Mutating a helical minibinder against a Cytophagales phosphoglycerate mutase

The target is phosphoglycerate mutase from Cytophagales, possibly a single domain of it: MIKKLYVIRHGETAYNHNGIVQGRKIDADLNEKGREQADSFYNKYKAFDFDVCFTSTLKRTHQTVDGFLKDGLQWYQFSGLDEMNYGEFEGKQAGNGEEGSAVELMNKWNDGFLNLKPEGGEGPYDVMKRQQEAFSDILGMNFNNALVCMHSRAIRIMLCWMQDLNMIEMKNLGSVNTGLSIISYDPKAEKYTLEEFNNTDHL

The starting design is a 77-residue minibinder: MPGKLTPVEQKDLATARLKAAKAAIREGFDQFLEERKGDYTEEEAEEIRQRFYHALSKVFIDLQVAALYAIDDIAQR

The predicted pose of the binder on its target:
Amino acid sequence: MIKKLYVIRHGETAYNHNGIVQGRKIDADLNEKGREQADSFYNKYKAFDFDVCFTSTLKRTHQTVDGFLKDGLQWYQFSGLDEMNYGEFEGKQAGNGEEGSAVELMNKWNDGFLNLKPEGGEGPYDVMKRQQEAFSDILGMNFNNALVCMHSRAIRIMLCWMQDLNMIEMKNLGSVNTGLSIISYDPKAEKYTLEEFNNTDHL
Amino acid sequence: MPGKLTPVEQKDLATARLKAAKAAIREGFDQFLEERKGDYTEEEAEEIRQRFYHALSKVFIDLQVAALYAIDDIAQR
């Protein structure tokens, strides 16, 4: 039976608005625009037949899908879906690519230095590993249509390994807050197919 | 020496070989369950299959990540 994952990036937070690195160690709330984005998504999709909801353990993902949770949609949290731990960069301006900045590290990843990671944090392969473990458990569960709320870097990494792309392709896989991507999974073939990327029709 | 693969190509090939090995191991275990299908109810056989597949997937995730790190580390020396 084909399973479908309806994956959205959480709504805006003050960290997103201000260009501050927001990873696994920061458990910020949605800002007012983020709550409006969540409401817009809920209003468009509230009648859709989701069977289950999966989120990270970070409250910005919970808040984004809160309308569905209040309607009684069955909900599970997976730490494997958390944002990357940006270590030393957590809570700092992302910068403009200067030496020692988070953007410089991101540029290094785009150039193929995918084993690099921030001090006290994770690299792309570390995130991929915990995501693959989480989806092994998720896809063993009984559902047809799952609502999944995750994070920006996490979604980029997930879309790479799900499509068998080299991880450097994550540079092309950015989504906006509450942007919707739809992935189908064929359990017999063990194959993911990206059906829709970064859809914003609800905004 | 001709034809050295790039690190990107090396990682893609390593991943492809590991996926093929995973498929072969699954097939071998499926053959065991078919050969011994009289030993188990269908429910029991399916539970054994799913527990094995789950364990196999965890091992291959670890192997893939180890290979990717090793290839990149060598390429950057």

All structures and outcomes here come from computation, and no affinity has been measured.

The binder meets the target with two helices. On the first, Lys11 hydrogen-bonds to target Tyr125, Lys19 forms a salt bridge with target Asp164, and Lys22 and Arg26 both pair with target Glu190. On the second, Ile61, Asp62, Val65 and Leu68 lie along the target helix bearing Tyr125, Lys129, Gln132 and Glu133. Further along, binder Tyr69, Asp72, Asp73 and Gln76 gather around a target loop containing Asn115. Mutations are always in the binder, and each mutant is built on the running best and compared with it.

The Val8→Glu mutant's engagement with the target likely remains steady. Valine at this first-helix position only grazes target Asn166, and glutamate does the same. The added charge finds no partner, and the starting design remains the running best.

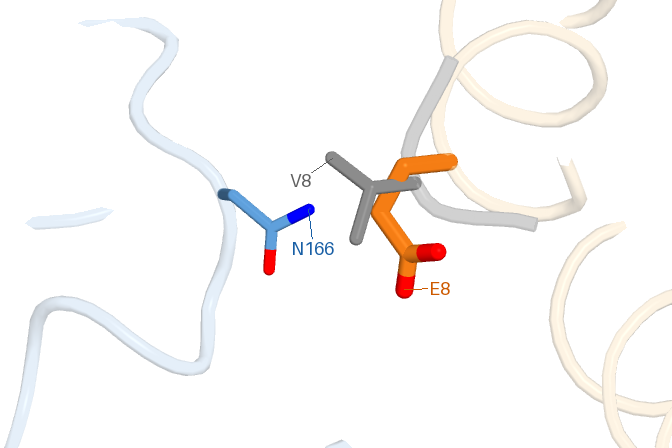
Val8→Glu beside target Asn166, with the old side chain gray, the new one orange and target residues blue, as in all the close-ups. These views use one predicted model apiece and draw its polar contacts as dashes; the text counts only contacts that most of the models share.

Incorporating Val8→Gln/Gln64→Thr/Asp73→Tyr/Gln76→Ile is predicted to reduce affinity. Binder Val8 and Gln64 make only marginal contact, but Asp73 and Gln76 both hydrogen-bond to target Asn115, and Gln76 also rests against target Phe113. Isoleucine has no side-chain group for such a bond, and tyrosine is much larger than aspartate. The loop contacts may therefore suffer, although the mutant cannot be placed reliably and no single mutation can be blamed.

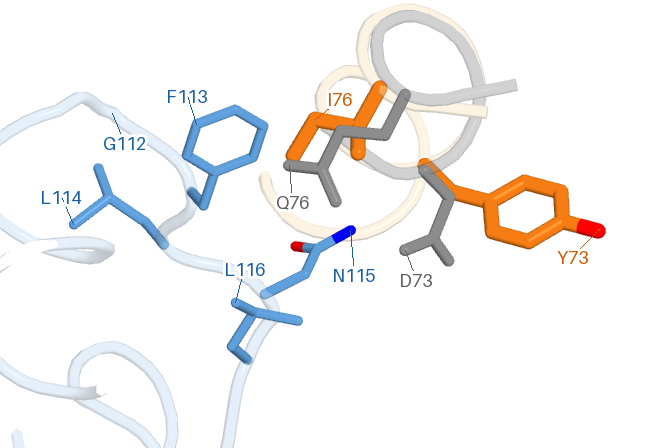
Gln76→Ile and Asp73→Tyr beside the target loop from Gly112 to Leu116.

Following Lys11→Phe/Asp12→Asn/Leu68→Phe/Asp72→Glu, the modelled complex shows severely impaired binding. Binder Asp12 only brushes target Asn166, but the other three original residues all meet target Tyr125: Lys11 by a hydrogen bond, Leu68 by packing and Asp72 by both. No trustworthy arrangement emerges for the mutant. Changing so much around one aromatic side chain is a plausible cause.

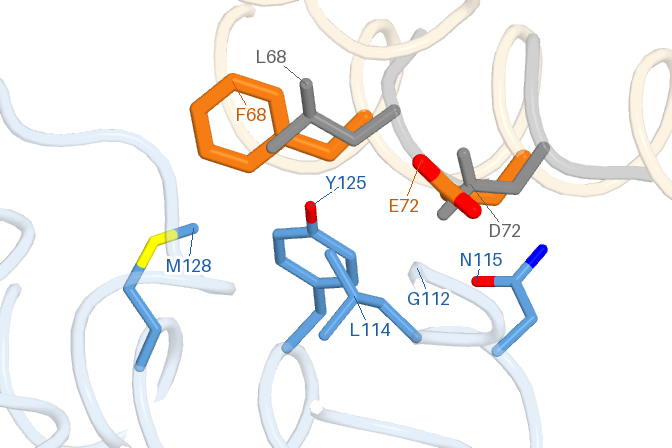
Asp72→Glu and Leu68→Phe with target Gly112, Leu114, Asn115, Tyr125 and Met128.

With Tyr69→His, the binder is expected to bind less tightly. The tyrosine lies against target Asn115 and Tyr125 and hydrogen-bonds to target Asp126, linking the loop to the helix. Histidine is also aromatic and polar, but may be too short to do both jobs. Its own contacts are unknown because the mutant's position is uncertain.

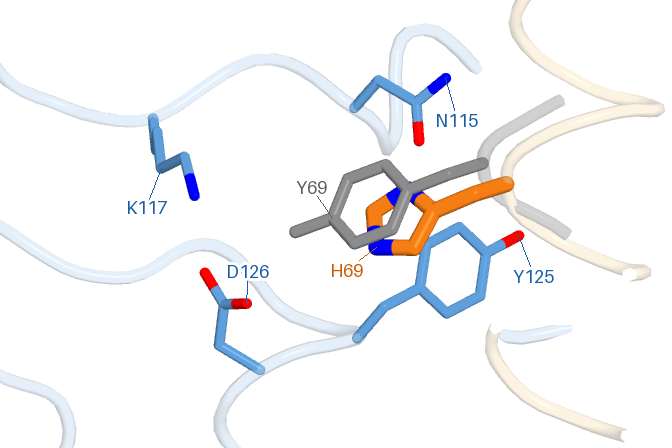
Tyr69→His among target Asn115, Lys117, Tyr125 and Asp126.

Benchmarked against the running best, Val65→Ile ranks lower for predicted binding. The valine packs against target Lys129, whose long hydrocarbon stem suits a nonpolar neighbor. Isoleucine adds just one carbon, yet the complex no longer takes a well-defined shape, which suggests little spare room here.

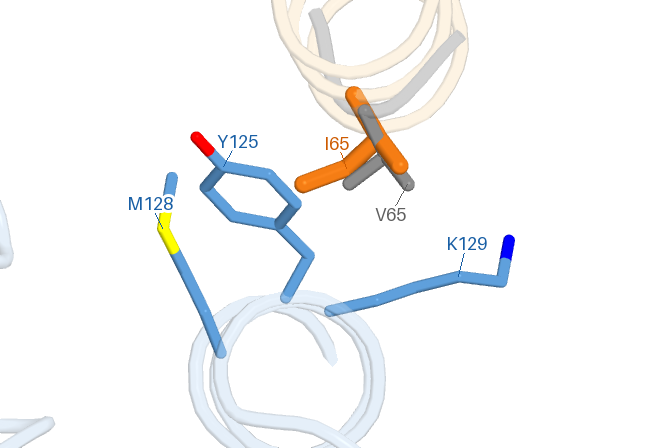
Val65→Ile with target Tyr125, Met128 and Lys129.

The Asp72→Glu mutant's engagement with the target likely fades sharply. Aspartate fits against target Asn115 and Tyr125 and hydrogen-bonds to the latter. Glutamate keeps the charge but carries it farther out, and yields no dependable model of the complex, so side-chain length appears critical. This mutation alone could account for the large drop in the earlier mutant that contained it, leaving the effects of its three companions unresolved.

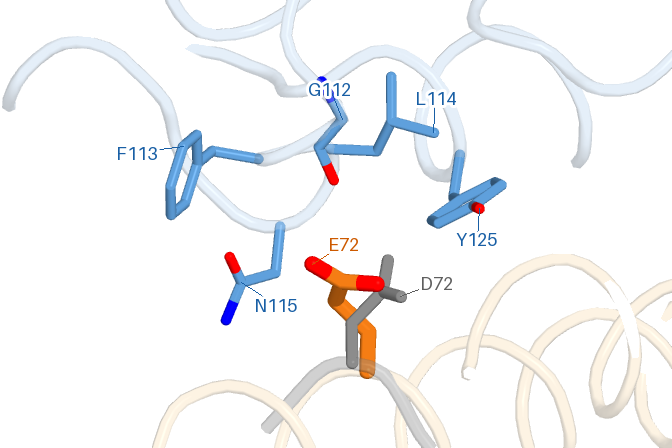
Asp72→Glu with target Gly112, Phe113, Leu114, Asn115 and Tyr125.

Incorporating Val65→Leu is predicted to weaken binding. Leucine branches farther from the backbone than isoleucine and generally suits helices better, but it too leaves the binder's placement unclear. Both replacements are larger than valine, supporting the inference that the space against target Lys129 needs a compact side chain.

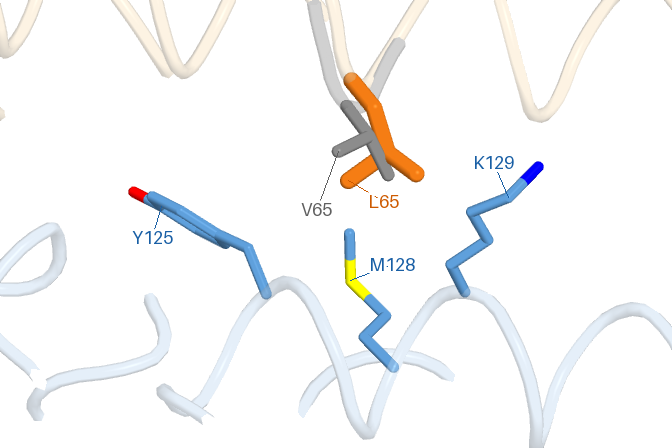
Val65→Leu with target Tyr125, Met128 and Lys129.

Following Asp62→Glu, the modelled complex shows essentially unchanged binding. Both acids form a salt bridge with target Lys129, and both sit near the like charge of target Glu133. Glutamate adds packing against that lysine without evident benefit. The extra length is tolerated here, perhaps because a flexible lysine can adjust. The starting design is still the running best.

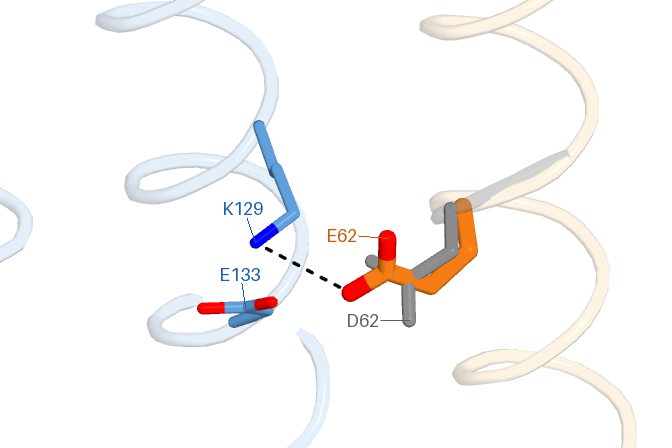
Asp62→Glu with target Lys129 and Glu133.

With Asp12→Thr/Ser57→Thr/Phe60→Tyr/Gln76→Asn, the binder is expected to bind more tightly. Asn76 keeps the glutamine's packing on target Phe113 and its hydrogen bond to target Asn115, and adds a bond to the backbone of target Gly112. The unmutated binder Gln64 also gains a hydrogen bond, to target Gln132. Thr12 and Tyr60 make no consistent contact, while Thr57, like the serine, only skims target Ser136. The shorter amide at 76 may fit the loop better, but the gain belongs to the four mutations together. This mutant becomes the running best.

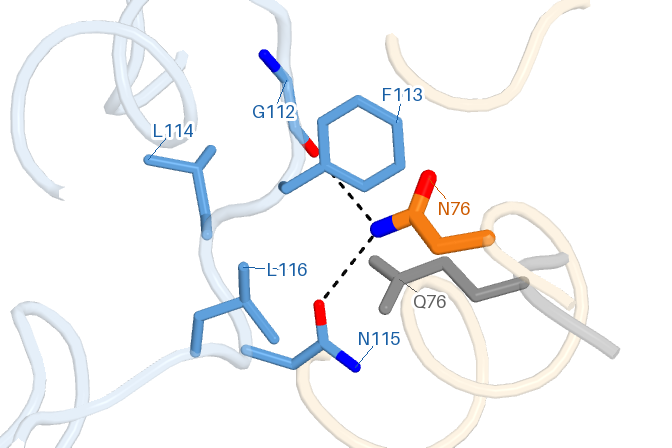
Gln76→Asn beside the target loop from Gly112 to Leu116.

Set against this new running best, Val8→Glu ranks higher for predicted binding and is carried forward. Binder position 8 now packs against target Asn166 whether it holds valine or glutamate, so the contacts do not explain the gain. A polar side chain may suit that polar neighbor once the two lie closer. The same mutation was neutral in the starting design, so its value seems to depend on its surroundings.

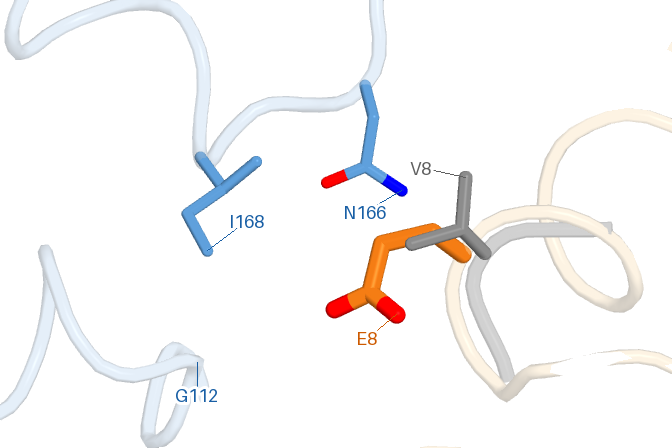
Val8→Glu with target Gly112, Asn166 and Ile168.

The Gln64→Pro mutant's engagement with the target likely falls steeply. The glutamine's hydrogen bond to target Gln132 disappears, and proline makes no lasting contact. Binder Leu68 also loses its packing on target Met128, a contact present in the running best, and Asn76 loses its bond to target Gly112, although Tyr69 gains packing on target Asp126. Proline lacks the backbone hydrogen that a helix needs, so a distorted second helix could explain these scattered changes.

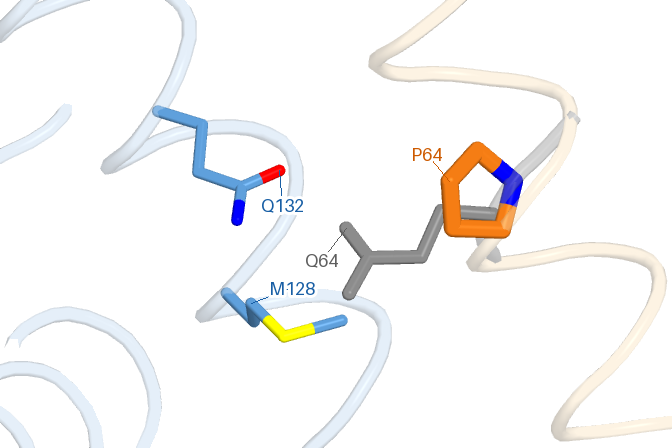
Gln64→Pro with target Met128 and Gln132.

Incorporating Gly3→Lys/Glu8→Val/Thr57→Ser/Asn76→Gln is predicted to lower affinity. Three of these restore starting residues, and position 3, in a binder loop, stays clear of the target. Contacts at 8 and 57 are unchanged, but Gln76 lacks the bond to target Gly112, and Leu68 comes away from target Met128. The result fits a preference for asparagine at 76 without establishing it, since giving up Glu8 could also explain the drop.

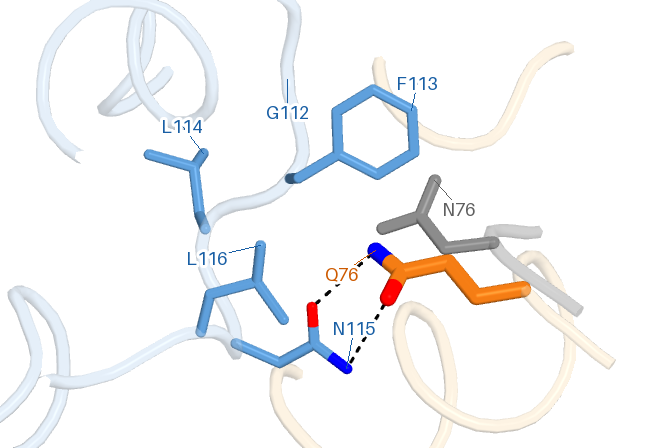
Asn76→Gln beside the target loop from Gly112 to Leu116.

Following Gly3→Glu/Glu27→Asp/Tyr53→His/Tyr60→Met, the modelled complex shows about the same binding, and the running best stays. The first three positions have no regular contact with the target before or after. Methionine at 60 gives up the tyrosine's faint touch on target Gln132, and binder Gln64 loses its hydrogen bond to that residue, while Tyr69 gains packing on target Asp126. The Gln64 bond thus looks dispensable, which points to backbone disruption as the main cost of proline there.

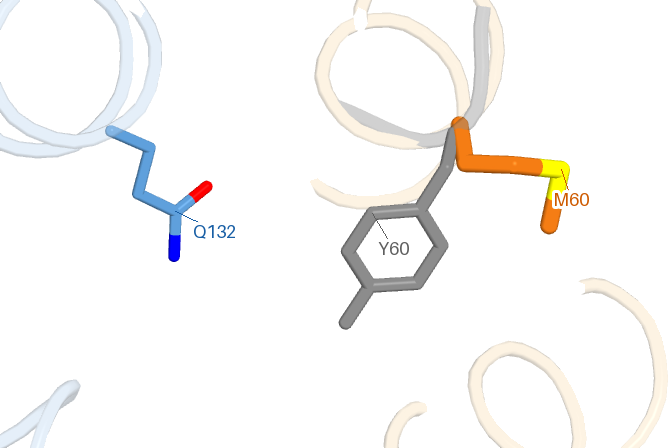
Tyr60→Met beside target Gln132.

With Leu68→Ala, the binder is expected to bind far less tightly. Leucine packs against both target Tyr125 and Met128, whereas alanine reaches only the tyrosine. Binder Asn76 also loses its bond to target Gly112. The aromatic ring and the methionine offer a hydrophobic patch, and a lone methyl group probably leaves too much of it uncovered.

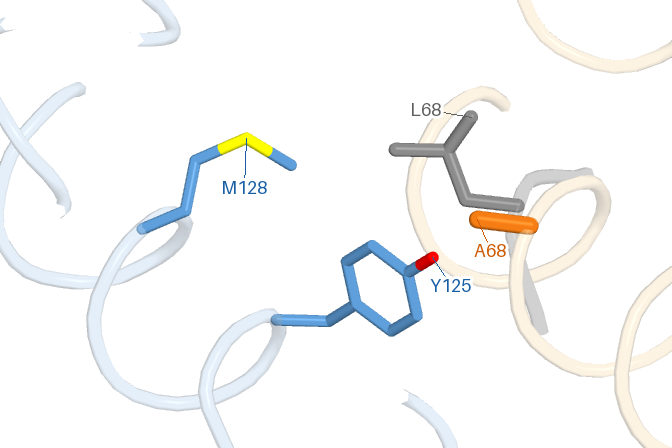
Leu68→Ala with target Tyr125 and Met128.

Compared with the running best, Lys58→Met ranks higher for predicted binding and takes its place. The lysine on the second helix hardly reaches target Glu133 and forms no salt bridge, despite their opposite charges. Methionine packs against that glutamate, plausibly along its hydrocarbon portion, and has no charge to strip of water as the surfaces meet.

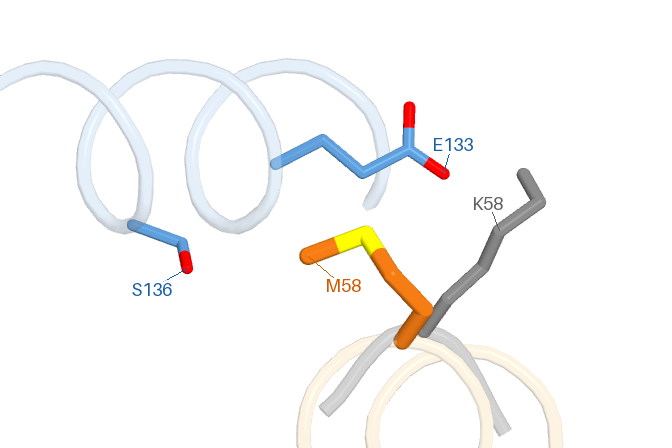
Lys58→Met with target Glu133 and Ser136.

The Asp72→Phe mutant's engagement with the target likely weakens greatly. The ring packs against target Leu114 as well as Asn115 and Tyr125, but cannot make the aspartate's hydrogen bond to Tyr125. Binder Tyr69 gains a bond to the backbone of target Asp126. However, Asp73 loses its bond to target Asn115, Leu68 leaves target Met128, and Thr12 loses a bond that it makes to target Asn166 in the running best. As with glutamate, a larger side chain here seems to upset a close polar fit.

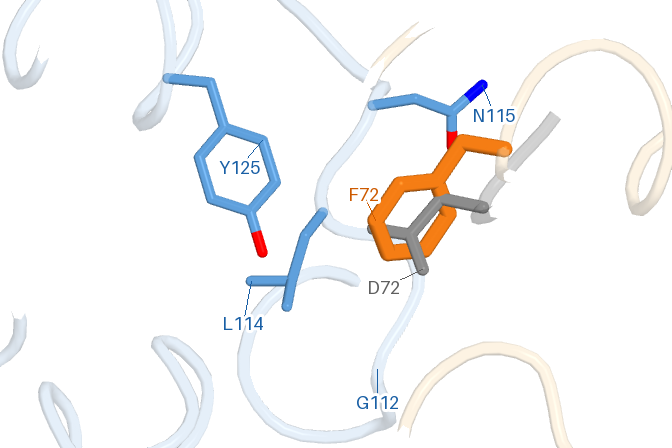
Asp72→Phe with target Gly112, Leu114, Asn115 and Tyr125.

The best design overall carries Val8→Glu/Asp12→Thr/Ser57→Thr/Lys58→Met/Phe60→Tyr/Gln76→Asn. Its interface is modelled with confidence, and its predicted binding ranks far above that of the starting design: MPGKLTPEEQKTLATARLKAAKAAIREGFDQFLEERKGDYTEEEAEEIRQRFYHALTMVYIDLQVAALYAIDDIANR

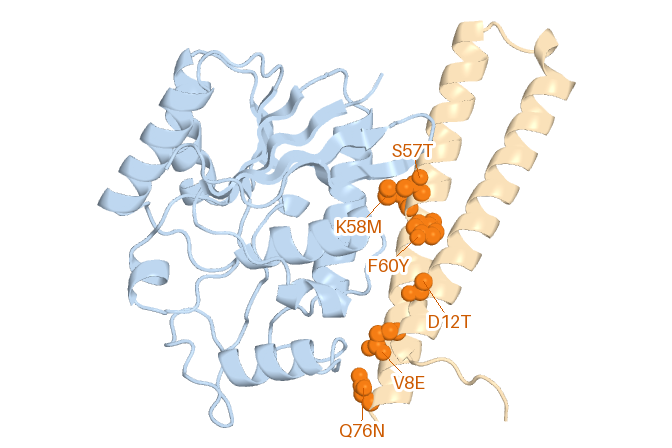
The whole final complex, with the target pale blue, the binder pale orange and side chains that differ from the start as orange spheres.

For this target, the predictions favor a binder that fits closely around target Tyr125 and Asn115. That calls for a short acid at binder position 72, a tyrosine at 69 that reaches target Asp126, and a leucine at 68 covering target Tyr125 and Met128. Asp73 and an amide at 76 supply hydrogen bonds to the target loop. Asparagine at 76 has only indirect support, and its bond to target Gly112 is absent from the final model.

Along the target helix, the predictions favor compact valine at binder position 65 and methionine over lysine at 58, with either acid accepted at 62. On the binder's first helix, Glu8 helps once it packs against target Asn166. Ile61, the Lys11 hydrogen bond and the salt bridges from Lys19, Lys22 and Arg26 persist, though none was tested alone. The models argue against enlarging binder positions 65 or 72, shortening 68 or 69, and placing proline within the second helix.